A tyrosine juts from a helix of the target, the alkaline-shock protein from Eubacteriales, beside a stretch of valine, isoleucine and alanine side chains. A nanobody (VHH) directed at this surface was edited, and each variant was compared with the incumbent, the best design up to that point. All structures and effects were computed, and none was confirmed by experiment.

Target sequence: MSGKFDNSRGNVKIANSVIAKIAGYAATSCYGVVGMATSGGKDGIAKLLKREMMDRGVKVKLGENGIDISLYIIVEYGTNINAIGEVIRSSVKYKVEEMSGLNVNTVDVNVEGIRVN

Starting nanobody: QLQLVESGGGLVQAGGSMRLSCAASGSISNKLMGWHRQAPGKQRELVAAIISNFPFFDDSVKGRFTISRDNTKNTVYLQMNSLKVEDTAVYYCARLILSPNGFKPYWGQGTQVTVSS

Backbone model:
């Protein structure tokens, strides 16, 4: 057996969590982003995640040809959603590629809610 | 190529604590760093990882181990508390590169940790 890599199911889970945390950190560092979110339950109201759990607002698909990322965010009222989407995609792609060394194929930005005040 | 040198291992009683250090030959500021361990006759397994200020742990050590970094000294630390005999292993500091199947690690030479009952 090669034994050079620990590729068990546990390692893949941690690797995905690392990518998700990097992506969430980059996204929440963008102007106008309040934080990461989960889909609301039955009522459809998005739930703002605590910073230590922000990876739960990121879905990661790690494949041989690169990474696909889906972000679920809450933004501040009055934020230009189209403009912030471009900034988020660019920032997340750059940061994930820088820290992982892997290509990021797609970054989907899903605005789950808007915070007023 | 980043060179990694582990230190701080030795003999410790079960229930005790130990801190391992990993000195890197260059900057670790934006690098995913981690610790693996290899018990006799076992595969090397990821124990903990850190990117920026975000730690990640294998379930077997969660709540007992902490991981930290000092970027000014290019050093990663593994604080091991409530040690158990099954924590006995050679501990390797690693630079971790994400790959489609988890991580590609680049390790140091390792430091022995022996936990006696």
């Amino acid at each position: 057996m090669s034994g050079k890599f620990d590729n068990s199911r546990g390692n893949v889970k941690i690797a995905n969590s690392v990518i998700a945390k990097i992506a969430g950190y980059a996204a929440t560092s963008c102007y106008g982003v309040v934080g990461m979110a989960t889909s609301g339950g039955k009522d459809g109201i998005a739930k703002l995640l605590k910073r230590e759990m922000m990876d739960r607002g990121v879905k990661v698909k790690l494949g041989e040809n690169g990474i696909d990322i889906s972000l679920y965010i809450i933004v501040e009222y009055g934020t230009n959603i189209n403009a912030i989407g471009e900034v988020i995609r660019s920032s997340v792609k750059y940061k994930v590629e820088e820290m992982s060394g892997l290509n990021v194929n797609t970054v989907d930005v899903n605005v789950e809610g808007i915070r007023v005040n | 190529q980043l060179q990694l040198v582990e230190s701080g291992g030795g003999l410790v009683q079960a229930g005790g604590s130990m801190r391992l250090s990993c000195a890197a030959s260059g900057s670790i500021s934006n690098k995913l760093m981690g610790w693996h361990r290899q018990a006799p006759g076992k595969q090397r397994e990821l124990v903990a990882a850190i990117i920026s200020n975000f730690p990640f742990f294998d379930d077997s050590v969660k709540g007992r181990f902490t991981i930290s970094r000092d970027n000014t000294k290019n050093t990663v630390y593994l604080q091991m508390n409530s040690l158990k005999v099954e924590d006995t292993a050679v501990y390797y500091c690693a630079r971790l590169i994400l790959s489609p199947n988890g991580f590609k690690p680049y390790w140091g030479q390792g430091t022995q940790v022996t936990v006696s009952s």

Numbering runs sequentially along each chain and follows no antibody scheme. At the start, the binder's CDR2 loop lay against the target's Val18, Lys21, Ile22 and that tyrosine, Tyr25, while CDR3 covered Ile14, Ala15 and Ile19.

## Ile51 and Lys104

With valine in place of Ile51 and aspartate in place of Lys104, predicted binding was far weaker than in the starting design. Ile51 in CDR2 had rested on the target's Ile22 and Met99, while Lys104 in CDR3 had no steady partner. The variant could not be placed reliably, and either the shorter side chain or the reversed charge could have been responsible.

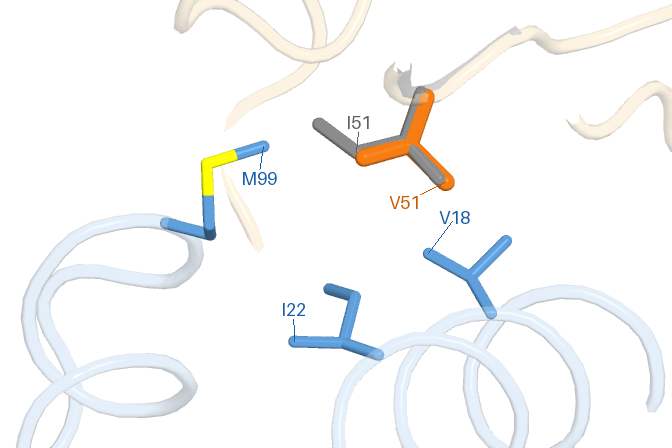
Valine (orange) in place of Ile51 (gray), with the target's Val18, Ile22 and Met99 in blue. Here and below, any dashes link polar atoms that lie close in one sampled model; a bond that most other predictions lack is treated as absent in the text.

## Leu98

Valine in place of Leu98 gave a variant expected to bind more tightly, and it became the incumbent. This CDR3 leucine had touched the target's Ala15, Ile19 and Ser100, and valine kept the latter two. A compact, branched side chain may have fitted more easily, though the contacts alone did not explain the gain.

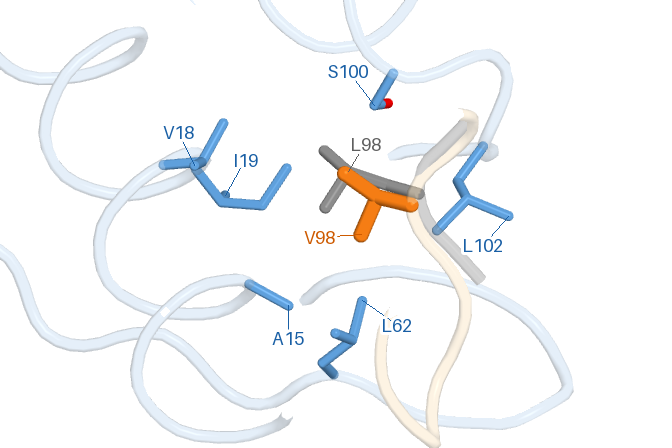
Valine in place of Leu98, near the target's Ala15, Ile19, Ser100 and Leu102.

## Phe54 and Phe103

The variant with glutamate in place of Phe54 and aspartate in place of Phe103 was predicted to lose much affinity. Phe54 in CDR2 had lain against the target's Lys21, Tyr25 and Met54, and Phe103 in CDR3 against Ile14 and Ala15. No dependable complex emerged, plausibly because carboxylates are costly to bury where aromatic rings had covered nonpolar surface.

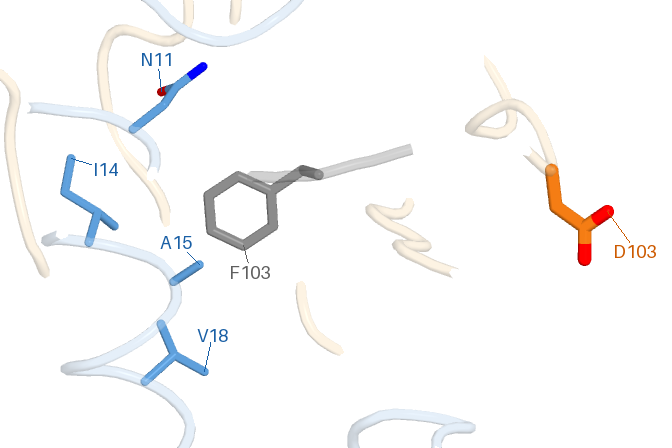
Aspartate in place of Phe103, overlaid on the earlier pose beside the target's Asn11, Ile14, Ala15 and Val18.

## Phe57

For this binder, lysine in place of Phe57 greatly hindered modelled binding and left its position on the target uncertain. This CDR2 residue had only grazed the target's Ile14, too little to explain the loss. Its ring may instead have supported the nanobody's own structure.

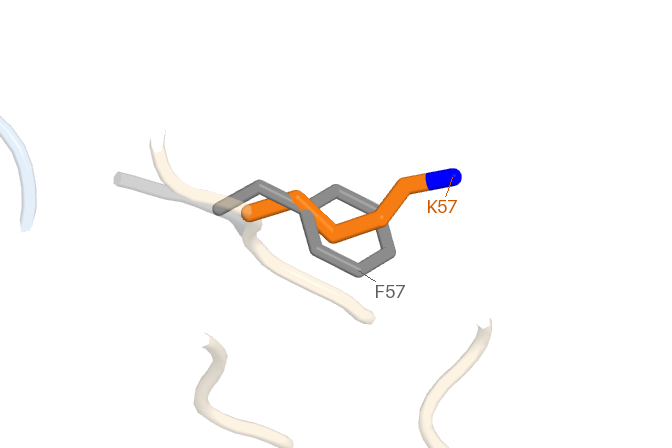
Lysine in place of Phe57, with no target residue near enough to draw.

## Ser52 and Ser99

Modelled with leucine in place of Ser52 and isoleucine in place of Ser99, the nanobody seemed a stronger binder, and both edits were kept. Ser52 in CDR2 had lacked a steady partner, whereas leucine reached the target's Tyr25 and Met99. In CDR3, Ser99 had skimmed the target's Leu62 and Leu102, whereas isoleucine settled against Phe5. Added nonpolar contact probably helped, though neither edit was tested alone.

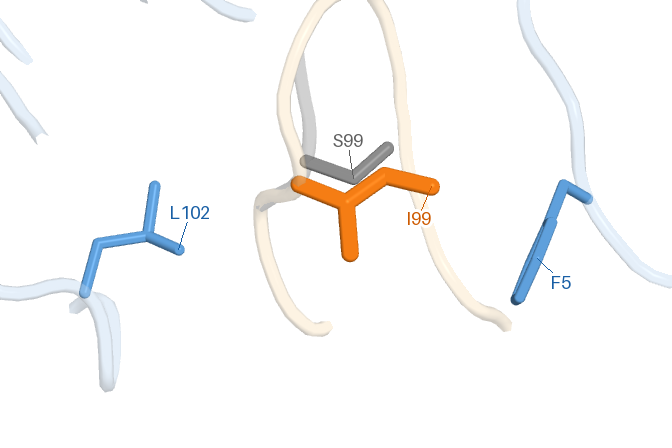
Isoleucine in place of Ser99, with the target's Phe5 and Leu102.

## Phe54 and Phe103 again

When it came to tyrosine in place of both Phe54 and Phe103, predicted binding got far worse, with no trustworthy arrangement of the chains. In the incumbent, Phe54 met the target's Lys21, Tyr25 and Met54, while Phe103 covered Asn11, Ile14 and Ala15 and shared a backbone hydrogen bond with Asp6. Tyrosine adds only a hydroxyl, so at least one site may have lacked the room or a polar partner for it.

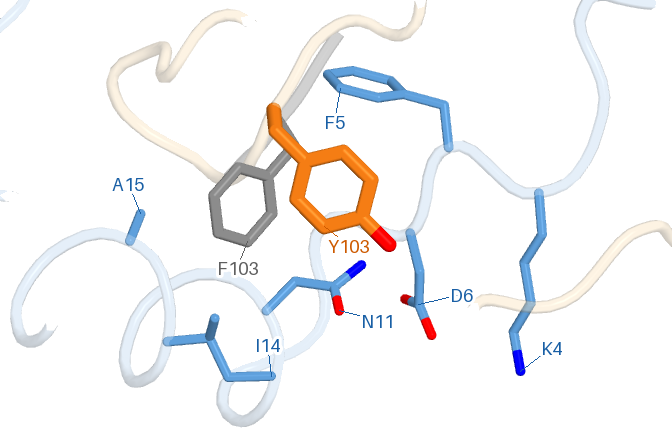
Tyrosine in place of Phe103, near the target's Asp6, Asn11, Ile14 and Ala15.

## Phe54 alone

With aspartate in place of Phe54, the computed association was far weaker than the incumbent's. Aspartate still touched the target's Lys21 but lost Tyr25 and Met54. A negative charge near that lysine was apparently a poor substitute for a broad ring against aromatic and methionine side chains.

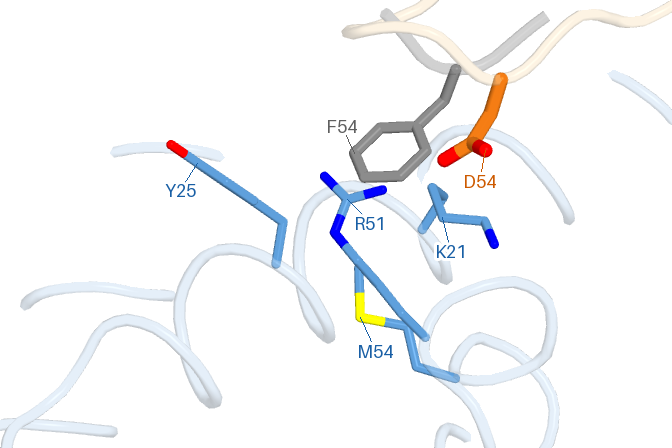
Aspartate in place of Phe54, with the target's Lys21, Tyr25, Arg51 and Met54.

## Val98 and Phe103

Leucine in place of both Val98 and Phe103 gave a variant expected to bind about as tightly as the incumbent, which stayed. Leu98 kept the target's Ile19 and exchanged Leu102 for Ala15 and Ser100. Leu103 held the target's Ile14 and Ala15 but lost Asn11 and the Asp6 hydrogen bond. New contacts, from the binder's Ile51 to the target's Val18 and from Trp107 to the target's Gly3, may have offset the losses.

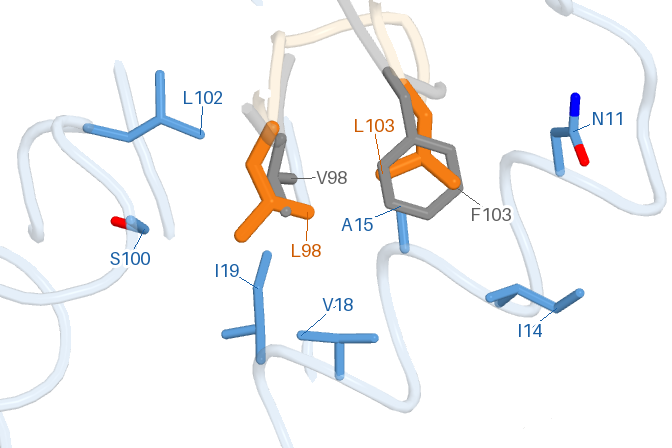
Leucine in place of Val98 and Phe103, near the target's Ile14, Ala15, Ile19 and Ser100.

## Gly102 and Pro105

The variant with tyrosine in place of Gly102 and glutamine in place of Pro105 was predicted to lose affinity sharply and had no reliable placement. Gly102 had brushed the target around Asp6, Asn7 and Asn11, and Pro105 had brushed Lys4. Since glycine permits unusual backbone turns and proline restricts them, the edits may have disturbed the shape of CDR3.

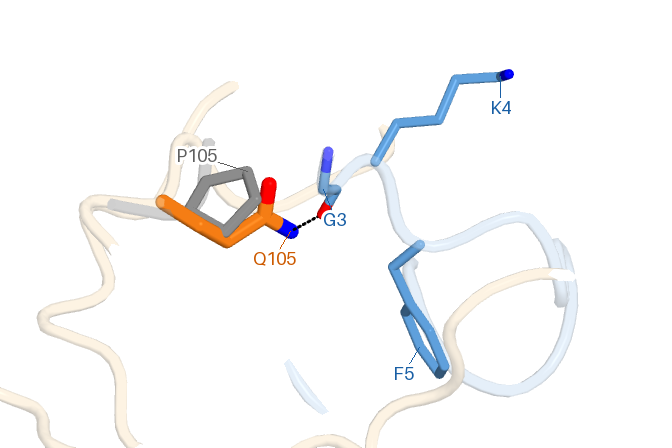
Glutamine in place of Pro105, with the target's Gly3, Lys4 and Phe5.

## Pro100 and Phe103

Asparagine in place of Pro100, together with tyrosine in place of Phe103, severely hindered predicted binding and left the complex unresolved. Within CDR3, Pro100 had leaned on the target's Gly63, and Phe103 on Asn11, Ile14 and Ala15. Tyr103 had now appeared in two large losses, which cast suspicion on it without isolating it.

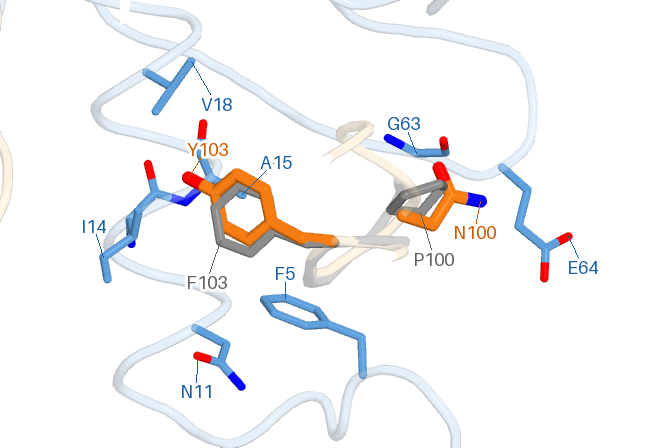
Asparagine in place of Pro100 and tyrosine in place of Phe103, near the target's Ile14, Ala15 and Gly63.

## Leu52 and Asn53

With valine in place of Leu52 and aspartate in place of Asn53, the modelled nanobody appeared a stronger binder and became the incumbent. Val52 kept the target's Tyr25 but released Met99. Asn53 had lacked a steady contact, whereas Asp53 formed a salt bridge with the target's Arg51, a plausible source of the gain. The binder's Asn30, Phe54 and Val98 also picked up the target's Met99, Arg51 and Ser100, respectively.

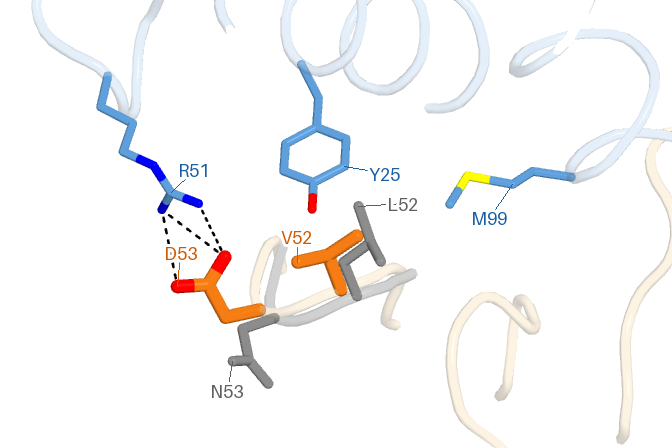
Valine in place of Leu52 and aspartate in place of Asn53, with the target's Tyr25, Arg51 and Met99.

## Ile51 alone

As for arginine in place of the binder's Ile51, computed binding got much worse, and no credible complex formed. Isoleucine had nestled against the target's Ile22 and Met99, a nonpolar patch probably unsuited to a long, charged side chain.

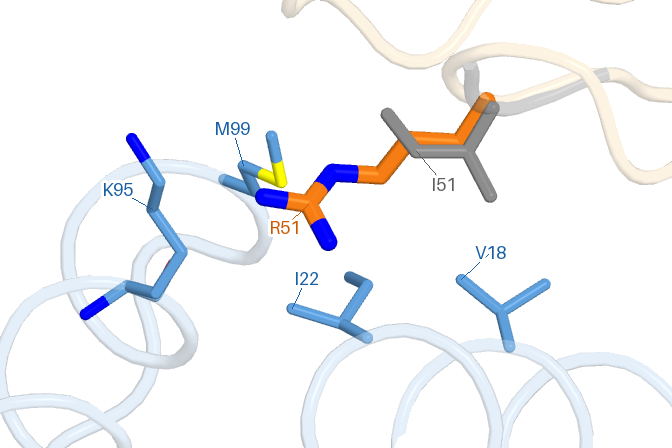
Arginine in place of Ile51, overlaid on the earlier pose beside the target's Val18, Ile22, Lys95 and Met99.

## Asp53 and Asn101

With tyrosine in place of Asp53 and methionine in place of Asn101, predicted binding was weaker than the incumbent's. Tyr53 found no steady partner, and the target's Arg51 lost both its salt bridge and its contact with the binder's Phe54. In CDR3, Asn101 had pressed against the target's Val12, while methionine only skimmed Asp6, Asn7 and Val12. The result fitted a useful salt bridge, though either edit could have contributed.

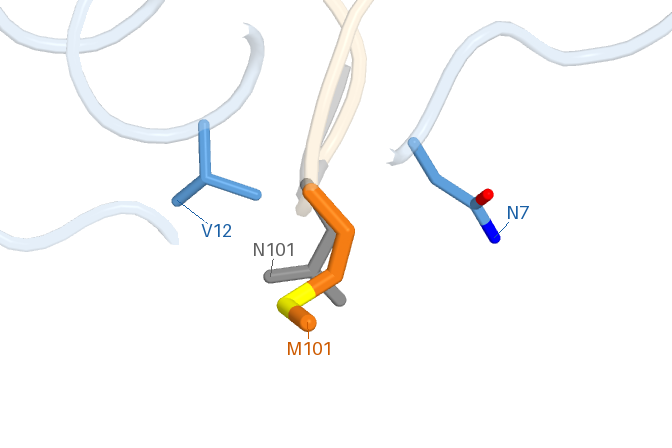
Methionine in place of Asn101, with the target's Asn7 and Val12.

## Pro100 alone

Asparagine in place of Pro100 gave a variant expected to bind about as tightly, and it was not adopted. Proline now only grazed the target's Gly63 and Leu102, and asparagine added equally faint contacts with Leu62 and Glu64. This tolerance pointed further toward Tyr103 as the cause of the earlier paired loss, although the incumbent had since changed.

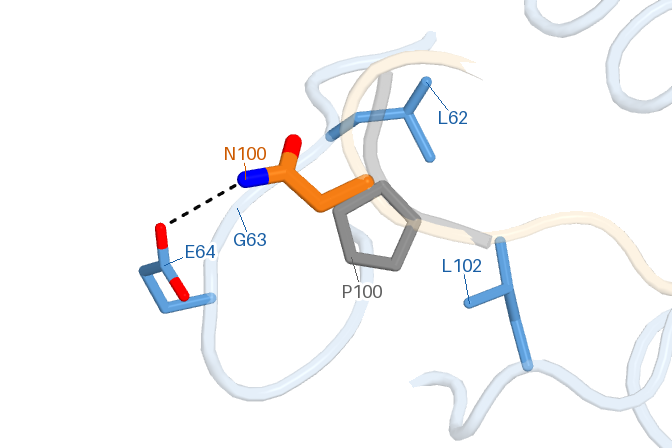
Asparagine in place of Pro100, near the target's Leu62, Gly63, Glu64 and Leu102.

## Ile97 and Pro105

The variant with arginine in place of Ile97 and isoleucine in place of Pro105 was predicted to lose affinity. Position 97 shifted its light contact from the target's Ser100 to Gly101. At 105, the backbone hydrogen bond moved from the target's Gly3 to Lys4, and the packing from Lys4 to Asp6. The binder's Val98 and Trp107 also lost Ser100 and Gly3, respectively, suggesting that CDR3 sat less well.

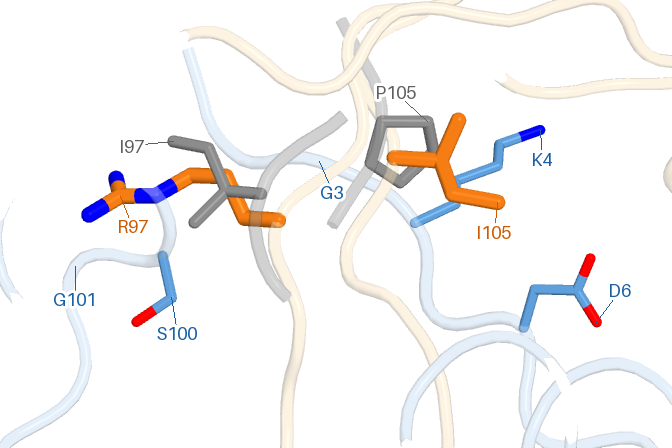
Arginine in place of Ile97 and isoleucine in place of Pro105, near the target's Gly3, Lys4, Asp6 and Ser100.

## Ile51 and Phe56

Leucine in place of Ile51, with threonine in place of Phe56, strongly hindered modelled binding and left the docking uncertain. Ile51 had met the target's Ile22 and Met99, and Phe56, also in CDR2, had spanned Ile14, Ser17, Val18 and Lys21. Threonine was probably too small to cover that much helix, but leucine's different branching may also have mattered.

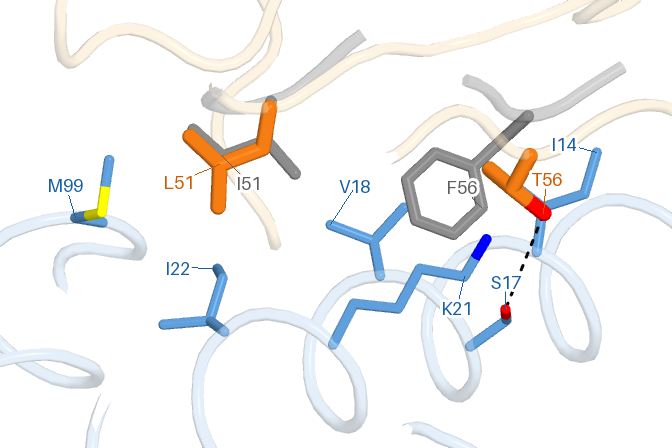
Leucine in place of Ile51 and threonine in place of Phe56, near the target's Val18, Lys21, Ile22 and Met99.

## Ile97 and Gly102

Modelled with valine in place of Ile97 and arginine in place of Gly102, the nanobody seemed a weaker binder. Valine still brushed the target's Ser100, and arginine made only glancing contacts with Phe5, Asn7 and Ala15. Elsewhere, the binder's Ile99 lost the target's Phe5, Phe103 its hydrogen bond to Asp6, and Trp107 its contact with Gly3. Bulk at 102 may have nudged the target's N-terminal segment away.

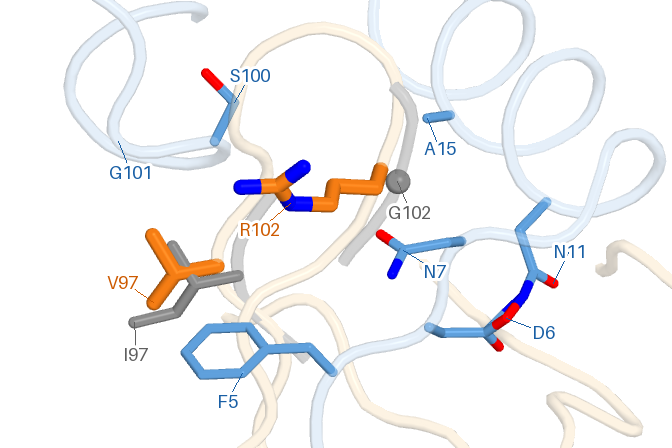
Valine in place of Ile97 and arginine in place of Gly102, near the target's Phe5, Asp6, Asn7 and Ser100.

## The resulting design

The best design carried Val52, Asp53, Val98 and Ile99, and was predicted to bind far better than the start, with a confidently modelled interface.

Final nanobody: QLQLVESGGGLVQAGGSMRLSCAASGSISNKLMGWHRQAPGKQRELVAAIIVDFPFFDDSVKGRFTISRDNTKNTVYLQMNSLKVEDTAVYYCARLIVIPNGFKPYWGQGTQVTVSS

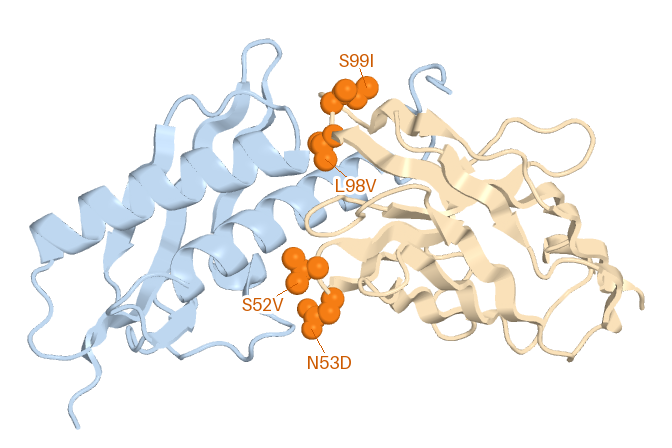
The whole final complex, with the target pale blue, the binder pale orange and the side chains changed from the start as orange spheres.

The predictions favored a binder that covered the target's helical face with nonpolar side chains: Ile51 against Ile22 and Met99, Phe54 against Tyr25 and Met54, Phe56 along Val18 and Lys21, and Phe103 over Ile14 and Ala15. Valine was preferred at binder position 98, although leucines at both 98 and 103 were tolerated together.

Around that core, the favored pairs of edits supplied aliphatic side chains at 52 and 99 for the target's Tyr25 and Phe5, and an aspartate at 53 for its Arg51. CDR3 also held the target's Gly3 and Asp6 through backbone hydrogen bonds.

Single edits argued against arginine at binder position 51, aspartate at 54 and lysine at 57. Less directly, combined edits argued against tyrosine or aspartate at 103, a small polar residue at 56, and replacing Gly102 or Pro105, which probably shaped the loop.